# Designing a minibinder for the copper chaperone PCu(A)C

Target, PCu(A)C from Alphaproteobacteria: MMKPFKWHGLAAAAAAALALSGCGPAPAKKDRAIAVEQPWVRLPAVAGEPGAAYFRLTGGAEGTTLVSVSSPLVKRIELHESMTANGTASMKKLDDVDFAYDGTIAFKPGGRHAMLFGIAPAVKPGLSLPLTFAFDNAPPITVSAEVRSAAGETGGEHAGH

Starting binder: MRELFRRLSERERMALANYLMWEFAIFHSQMEYYIRRGGLSPETREALEEAMEEAQEAFVEFLEELLEAQ

Predicted starting complex, target first:
Amino acid sequence: MMKPFKWHGLAAAAAAALALSGCGPAPAKKDRAIAVEQPWVRLPAVAGEPGAAYFRLTGGAEGTTLVSVSSPLVKRIELHESMTANGTASMKKLDDVDFAYDGTIAFKPGGRHAMLFGIAPAVKPGLSLPLTFAFDNAPPITVSAEVRSAAGETGGEHAGH
Amino acid sequence: MRELFRRLSERERMALANYLMWEFAIFHSQMEYYIRRGGLSPETREALEEAMEEAQEAFVEFLEELLEAQ
Repeated sequence: MMKPFKWHGLAAAAAAALALSGCGPAPAKKDRAIAVEQPWVRLPAVAGEPGAAYFRLTGGAEGTTLVSVSSPLVKRIELHESMTANGTASMKKLDDVDFAYDGTIAFKPGGRHAMLFGIAPAVKPGLSLPLTFAFDNAPPITVSAEVRSAAGETGGEHAGH
Repeated sequence: MRELFRRLSERERMALANYLMWEFAIFHSQMEYYIRRGGLSPETREALEEAMEEAQEAFVEFLEELLEAQ
């Protein structure tokens, strides 16, 4: 078993143990605890082209705005929405995204997506790409997004642990 | 450093890469948040932004070497 380098501190070790157990306590109230669900990235079929990220945010207060998504392994991330107007498909760049009344923001294939420009070549299926979500009136949140190939594959059968 | 990477299996290199990418992303996020809060002189802000870009480039190069070691 490899020990993470940062686990020298007792408090850090305790937090890691809780995360590794996978036991999730039930949410207690409509608190402003924003969470990111099922984050994943689709790599481009052609190196150098943009990739896409999808995710669902929950627990946001109405009036809170997602301002940006970033990663140190991606040069620029833009938020986009697929649109059809007068029979013509197009994409609209989004600046800010408000949480809906039910506290959610959804980015899913066929709807909204984060467009990832300049993904580092080292990012491959089987790795987890960190994404940081910045808000106008809440602390940022960083999560690991599952990396999938352009065909939607995750990088192998050995990722079962 | 390259010799050390070759002693690791591909699975070990992938696990290490995931861990380091996470830790670097946390660090980078905290620094961007600090820089954006204001209270820094323009000169200090620019210097920190440049240092963060250099750190990011060095980290990406390290990561590529780690994952391409055979």

Every structure and binding outcome here is computed, and none is measured.

## Across helices 2 and 3

With the starting binder as the reference, what do M14E and N18D in helix 2 do?

Result: Predicted affinity decreases. Binder Met14 lies against target Gly126 and Leu127, while Asn18 touches Leu127 and hydrogen-bonds to the Ser128 backbone. Glu14 makes no lasting contact, and Asp18 only grazes the target. Carboxylates probably suit this nonpolar patch poorly.

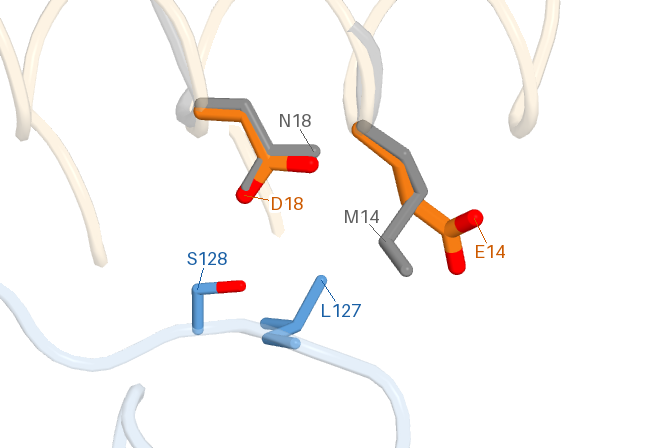
N18D and M14E near target Leu127 and Ser128, with old side chains gray, new ones orange and target residues blue. In every panel, a dashed line is a polar contact in that particular model; the text counts only contacts that most of the models share.

How does a mutant with Y33N in helix 2 and L67K in helix 3 fare?

Result: It is expected to be a much weaker binder, with no reliable placement on the target. Tyr33 covers target Pro140 and Leu67 meets Ala122 in the reference. Polar replacements may give up both nonpolar contacts.

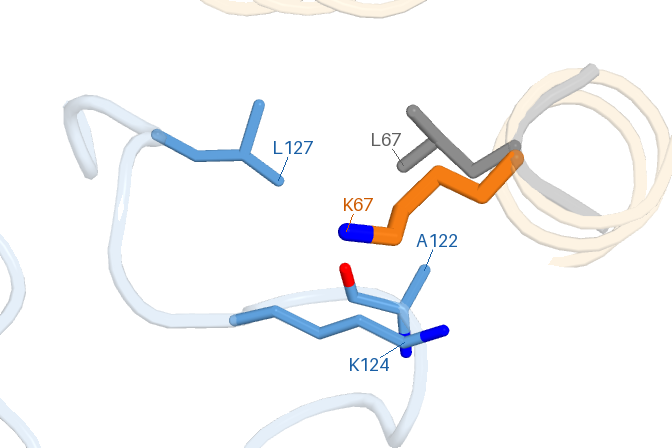
L67K near target Ala122, Lys124 and Leu127.

What follows from Q56K, F59D and L63K, all in helix 3?

Result: Predicted affinity falls sharply, and the binding mode becomes uncertain. Gln56 originally hydrogen-bonds to the target's Pro72 backbone, while Phe59 and Leu63 cover Leu73. Burying charges against that leucine is probably costly, though no substitution is tested alone.

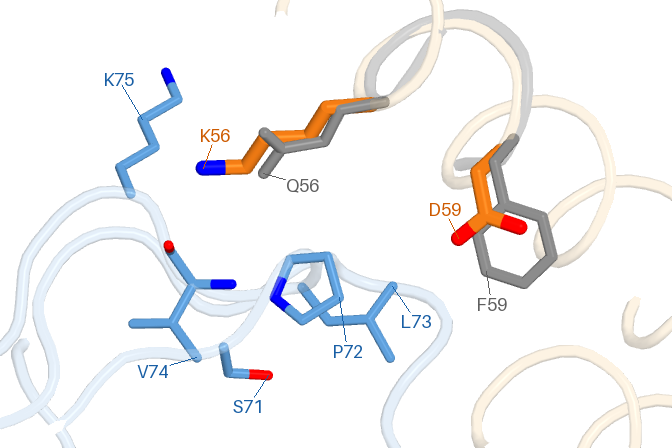
Q56K and F59D near target Pro72, Leu73 and Lys75.

What about A25K in helix 2 with E64L in helix 3?

Result: Much weaker binding is predicted, without a dependable pose. The reference tucks Ala25 against target Pro72 and Pro130, where a long, charged lysine may not fit. The effect of replacing Glu64, beside target Ala122, cannot be separated.

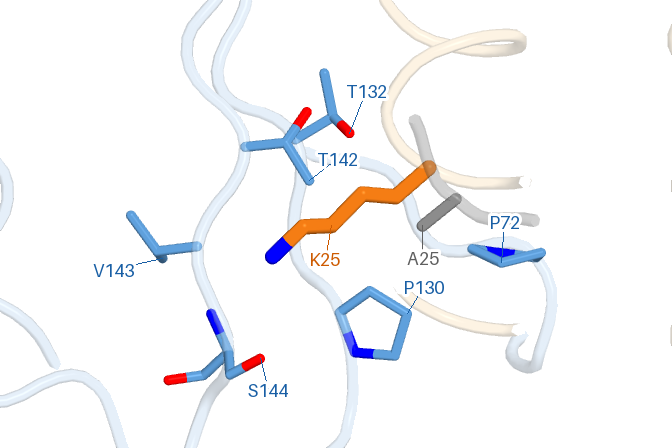
A25K near target Pro72, Pro130 and Thr132.

How do M21W, W22H and E32T change helix 2's prospects?

Result: Predicted affinity drops steeply, and no convincing complex forms. Met21 normally fits among target Leu73, Leu127 and Pro130, Trp22 covers Thr142 and Val143, and Glu32 just brushes Ser70. A rigid tryptophan might crowd the methionine's space, but any of the three could contribute.

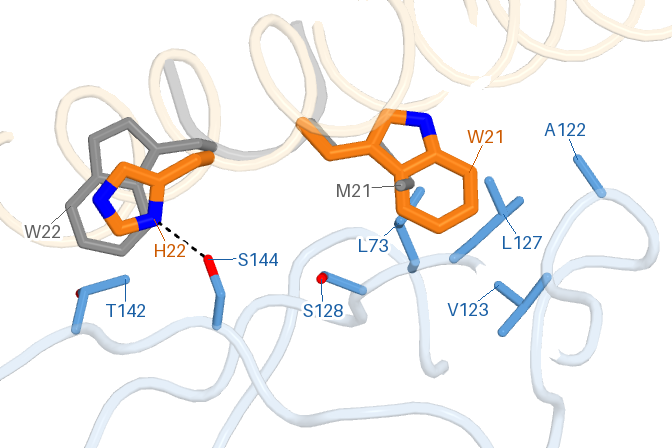
M21W and W22H near target Leu73, Leu127 and Thr142.

What does A25W do alone?

Result: The mutant is expected to be a weaker binder. Trp25 keeps alanine's proline contacts, reaches target Ser70 and Ser71, and hydrogen-bonds to Thr132. However, the binder shifts and its Phe59 leaves target Leu73. The extra bulk apparently disturbs the wider fit.

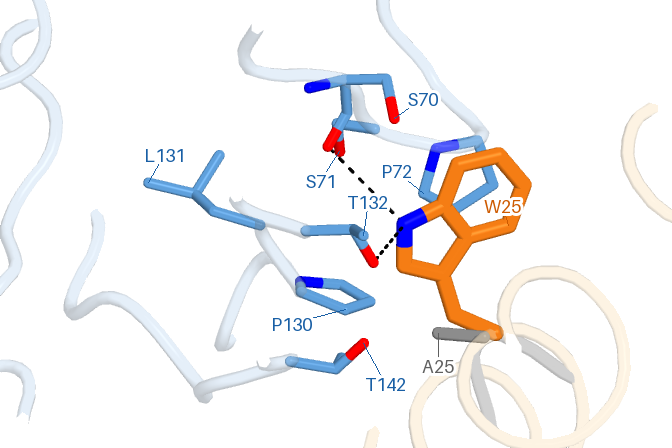
A25W near target Ser70, Pro72, Pro130 and Thr132.

## Beside the target's Gly126–Ser128 strand

How does M14Q compare with the reference?

Result: Predicted affinity decreases. Gln14 still touches target Leu127 but loses Gly126. Glutamine is about as long as methionine, so its polar tip is the likely drawback.

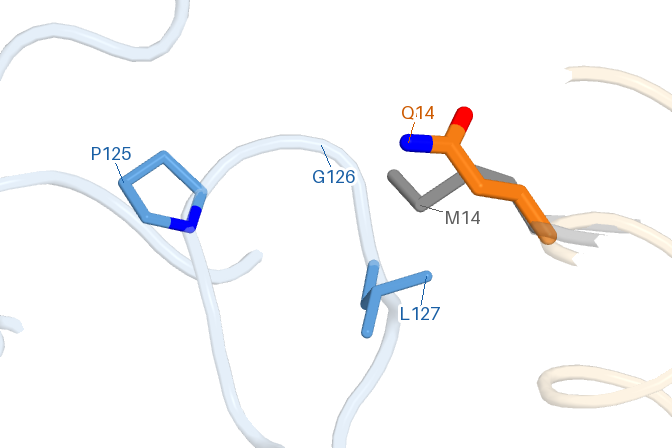
M14Q near target Gly126 and Leu127.

And N18V?

Result: A far weaker binder is expected. Valine's side chain cannot make Asn18's hydrogen bond to the target's Ser128 backbone, and it scarcely reaches Leu127. The pose moves, pulling binder Met14 off Gly126 and Met21 off Leu127. Asparagine seems to position this whole stretch.

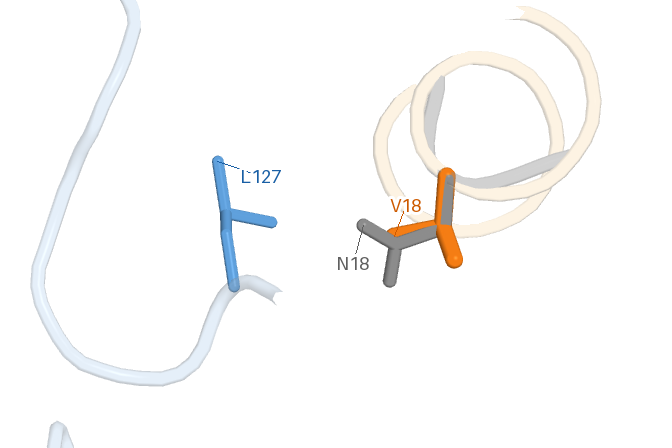
N18V near target Leu127.

## Around the target's Pro72 loop and Leu127

What happens with Q56R in helix 3?

Result: Predicted affinity increases, and this mutant becomes the reference. Like glutamine, Arg56 rests against target Pro72 and hydrogen-bonds to its backbone, now in a shifted pose. It also approaches the like-charged target Lys75, so the contacts do not readily explain the gain.

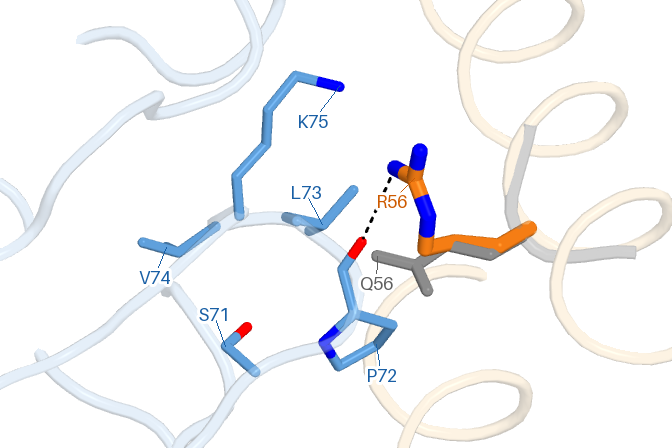
Q56R near target Pro72 and Lys75.

With Arg56 in place, what does M14Y do?

Result: Predicted affinity is about unchanged, and the reference keeps Met14. Tyrosine retains both target Gly126 and Leu127, suggesting that a broad ring can substitute for methionine's nonpolar reach.

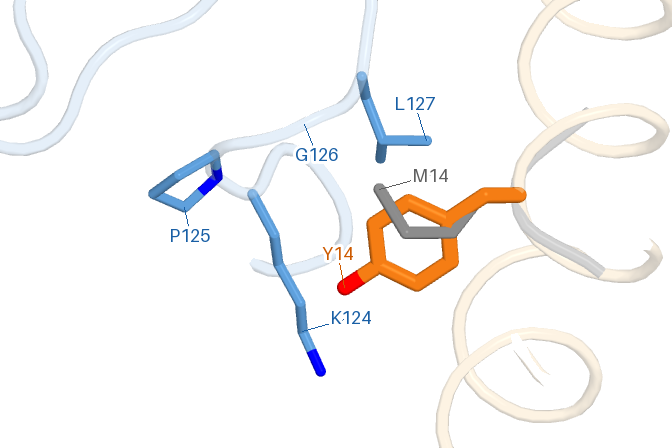
M14Y near target Gly126 and Leu127.

What if M14I and A17L in helix 2 join L63Y in helix 3?

Result: The mutant is expected to bind much more weakly. Ile14 misses target Gly126, Leu17 only skims Leu127 as alanine does, and Tyr63 keeps Leu73 and Ala122. The binder moves, separating its Met21, His28 and Phe59 from target Leu127, Pro72 and Leu73, respectively. Added bulk may be responsible.

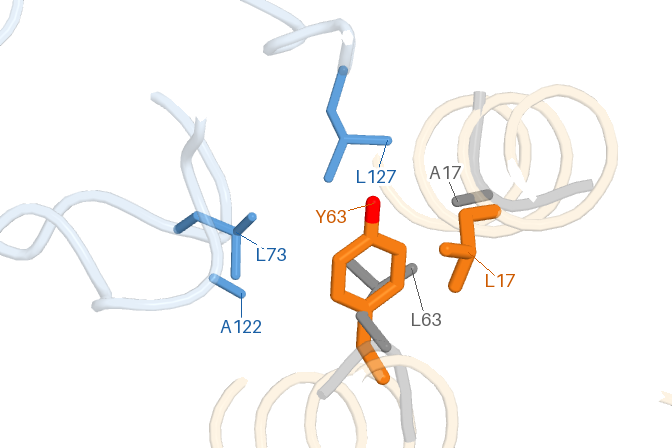
L63Y and A17L near target Leu73, Ala122 and Leu127.

How do M21K, Y33F and E64L fare together?

Result: Predicted affinity decreases greatly, with no trustworthy pose. Lys21 would bring charge among target Leu73, Leu127 and Pro130, a plausible cause. Phe33 preserves the ring that meets Pro140, and Glu64 hardly contacts the target in this reference.

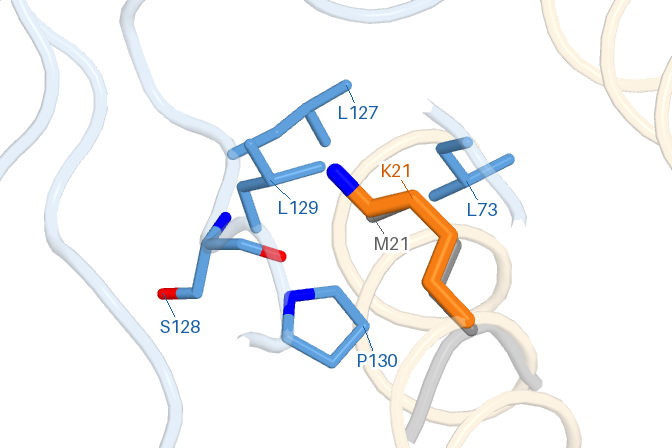
M21K near target Leu73, Leu127 and Pro130.

## Along the target's Pro130 and Thr142 strands

What is the effect of A25D with E64Q?

Result: A much weaker binder is predicted. Asp25 keeps target Pro72 and Pro130 and adds a hydrogen bond to Thr132, while Gln64 settles against Ala122. Binder Tyr33 loses target Pro140. The new bond probably cannot repay the cost of burying a carboxylate between prolines.

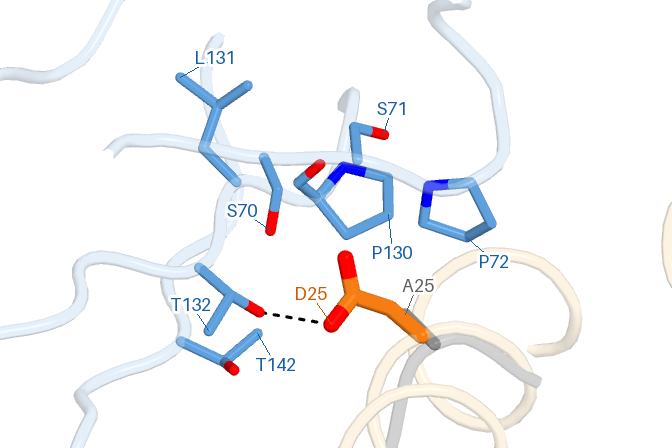
A25D near target Pro72, Pro130 and Thr132.

What about W22L, R56F and L67Y?

Result: Predicted affinity falls a long way, leaving the pose unresolved. Phe56 cannot supply arginine's hydrogen bond to the target's Pro72 backbone. Leu22 offers less surface to Thr142 and Val143, and Tyr67 adds bulk by Ala122. Their shares of the loss are unknown.

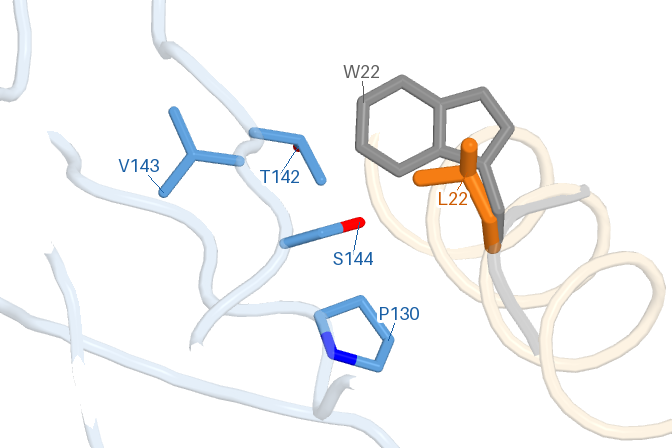
W22L near target Thr142 and Val143.

How does helix 2 respond to S29H and Y34F?

Result: The mutant is expected to be a stronger binder, and both substitutions enter the reference. Ser29 makes only glancing contact, whereas His29 lies against target Thr132 and Pro140. Binder Tyr33 leaves Pro140, and Val60 gains target Ala120. Histidine plausibly fills a gap, since position 34 stays off the target, but neither change is isolated.

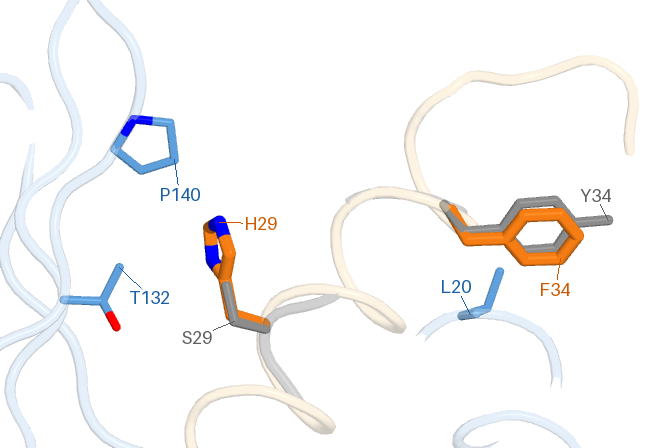
S29H and Y34F with target Leu20, Thr132 and Pro140.

## Across the full binding face

Against this reference, what does N18H do?

Result: Predicted affinity decreases sharply. His18 keeps asparagine's contacts, including the hydrogen bond to target Ser128, so that bond alone is insufficient. Binder Met14 loses target Gly126 and Leu67 loses Ala122, although Leu63 gains Leu73. The ring may fit less well, but the contacts hardly explain so large a drop.

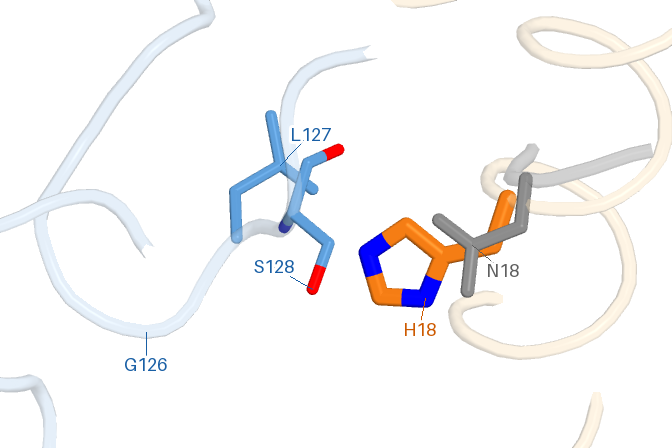
N18H near target Leu127 and Ser128.

What comes of A25L with Q30R?

Result: Binding is expected to be far weaker. Leu25 reaches beyond the prolines to target Leu131 and Thr142, while position 30 remains out of contact. Binder Ile26 loses target Thr142, His29 loses Pro140, and Arg56 loses its hydrogen bond. Even nonpolar bulk at 25 appears to displace its neighbors.

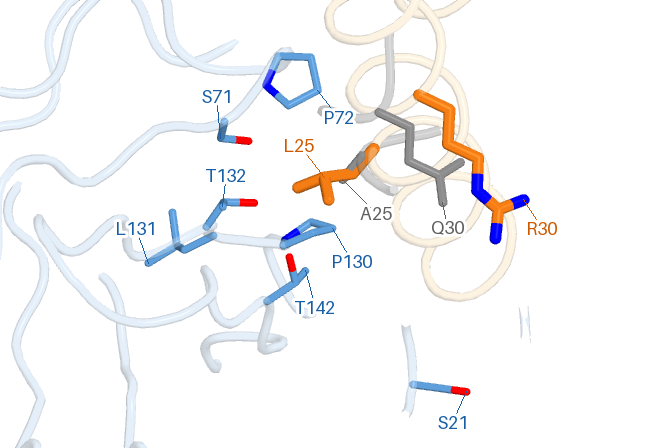
A25L and Q30R with target Pro72, Pro130 and Thr142.

How does shortening two side chains, through M21S and E64D, play out?

Result: Predicted affinity decreases. Ser21 keeps target Pro130 but gives up Leu73 and Leu127, probably leaving a hydrophobic space unfilled. Asp64 barely reaches target Ala122, which Glu64 contacts in this reference, and binder Leu67 loses it too.

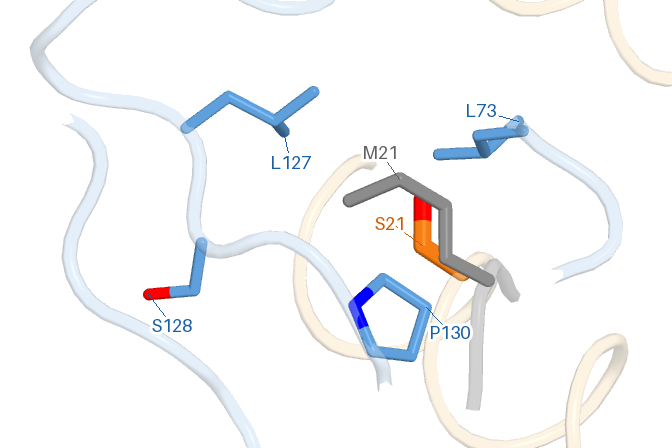
M21S near target Leu73, Leu127 and Pro130.

What happens with W22K in helix 2, L40F in a loop and V60I in helix 3?

Result: Predicted affinity increases, and all three are kept. Lys22 retains target Thr142 but not Val143, and position 40 stays off the target. Ile60 adds Leu73 to valine's Ala120 contact. As the pose shifts, binder Leu63 gains target Leu73 and Leu67 gains Leu127, while Met21 loses Leu127 and Glu64 loses Ala122. Closer helix 3 packing may help, though no single substitution can be credited.

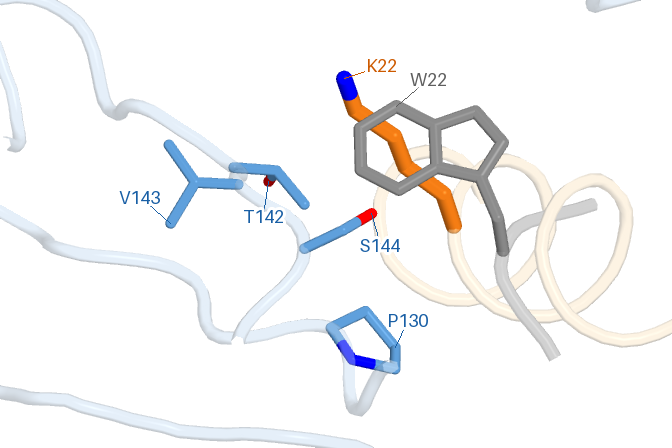
W22K near target Thr142 and Val143.

## What the target wants

That last mutant is the best overall, carrying W22K, S29H, Y34F, L40F, Q56R and V60I. Its modelled interface is confident, and it is predicted to bind far more strongly than the start.

Final binder: MRELFRRLSERERMALANYLMKEFAIFHHQMEYFIRRGGFSPETREALEEAMEEAREAFIEFLEELLEAQ

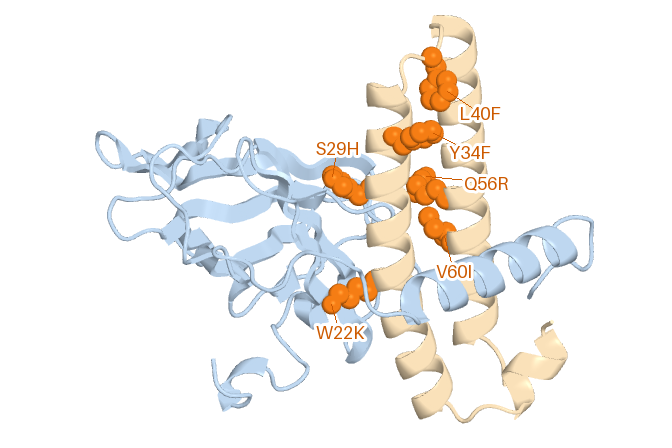
The final complex, with the target pale blue, the binder pale orange and side chains changed from the start as orange spheres.

The predictions favor a mostly nonpolar face over target Pro72, Leu73, Leu127 and Pro130. In helix 2, that means methionine or tyrosine at 14, flexible methionine at 21 and small alanine at 25, with Phe24 and His28 against target Pro72. In helix 3, Phe59, Ile60 and Leu63 gather around target Leu73, and Leu67 covers Leu127.

Toward the edges, they favor Asn18 and Arg56, hydrogen-bonded to the target backbone at Ser128 and Pro72. His29 against target Thr132 and Pro140, and Lys22 beside Thr142, have support only in combination with other substitutions.

They disfavor a polar tip at 14, replacing Asn18 and enlarging Ala25. Mutants that put charge at 21, 59, 63 or 67 also fare poorly, though each carries other changes. An added contact is best avoided when it comes at the expense of the surrounding fit.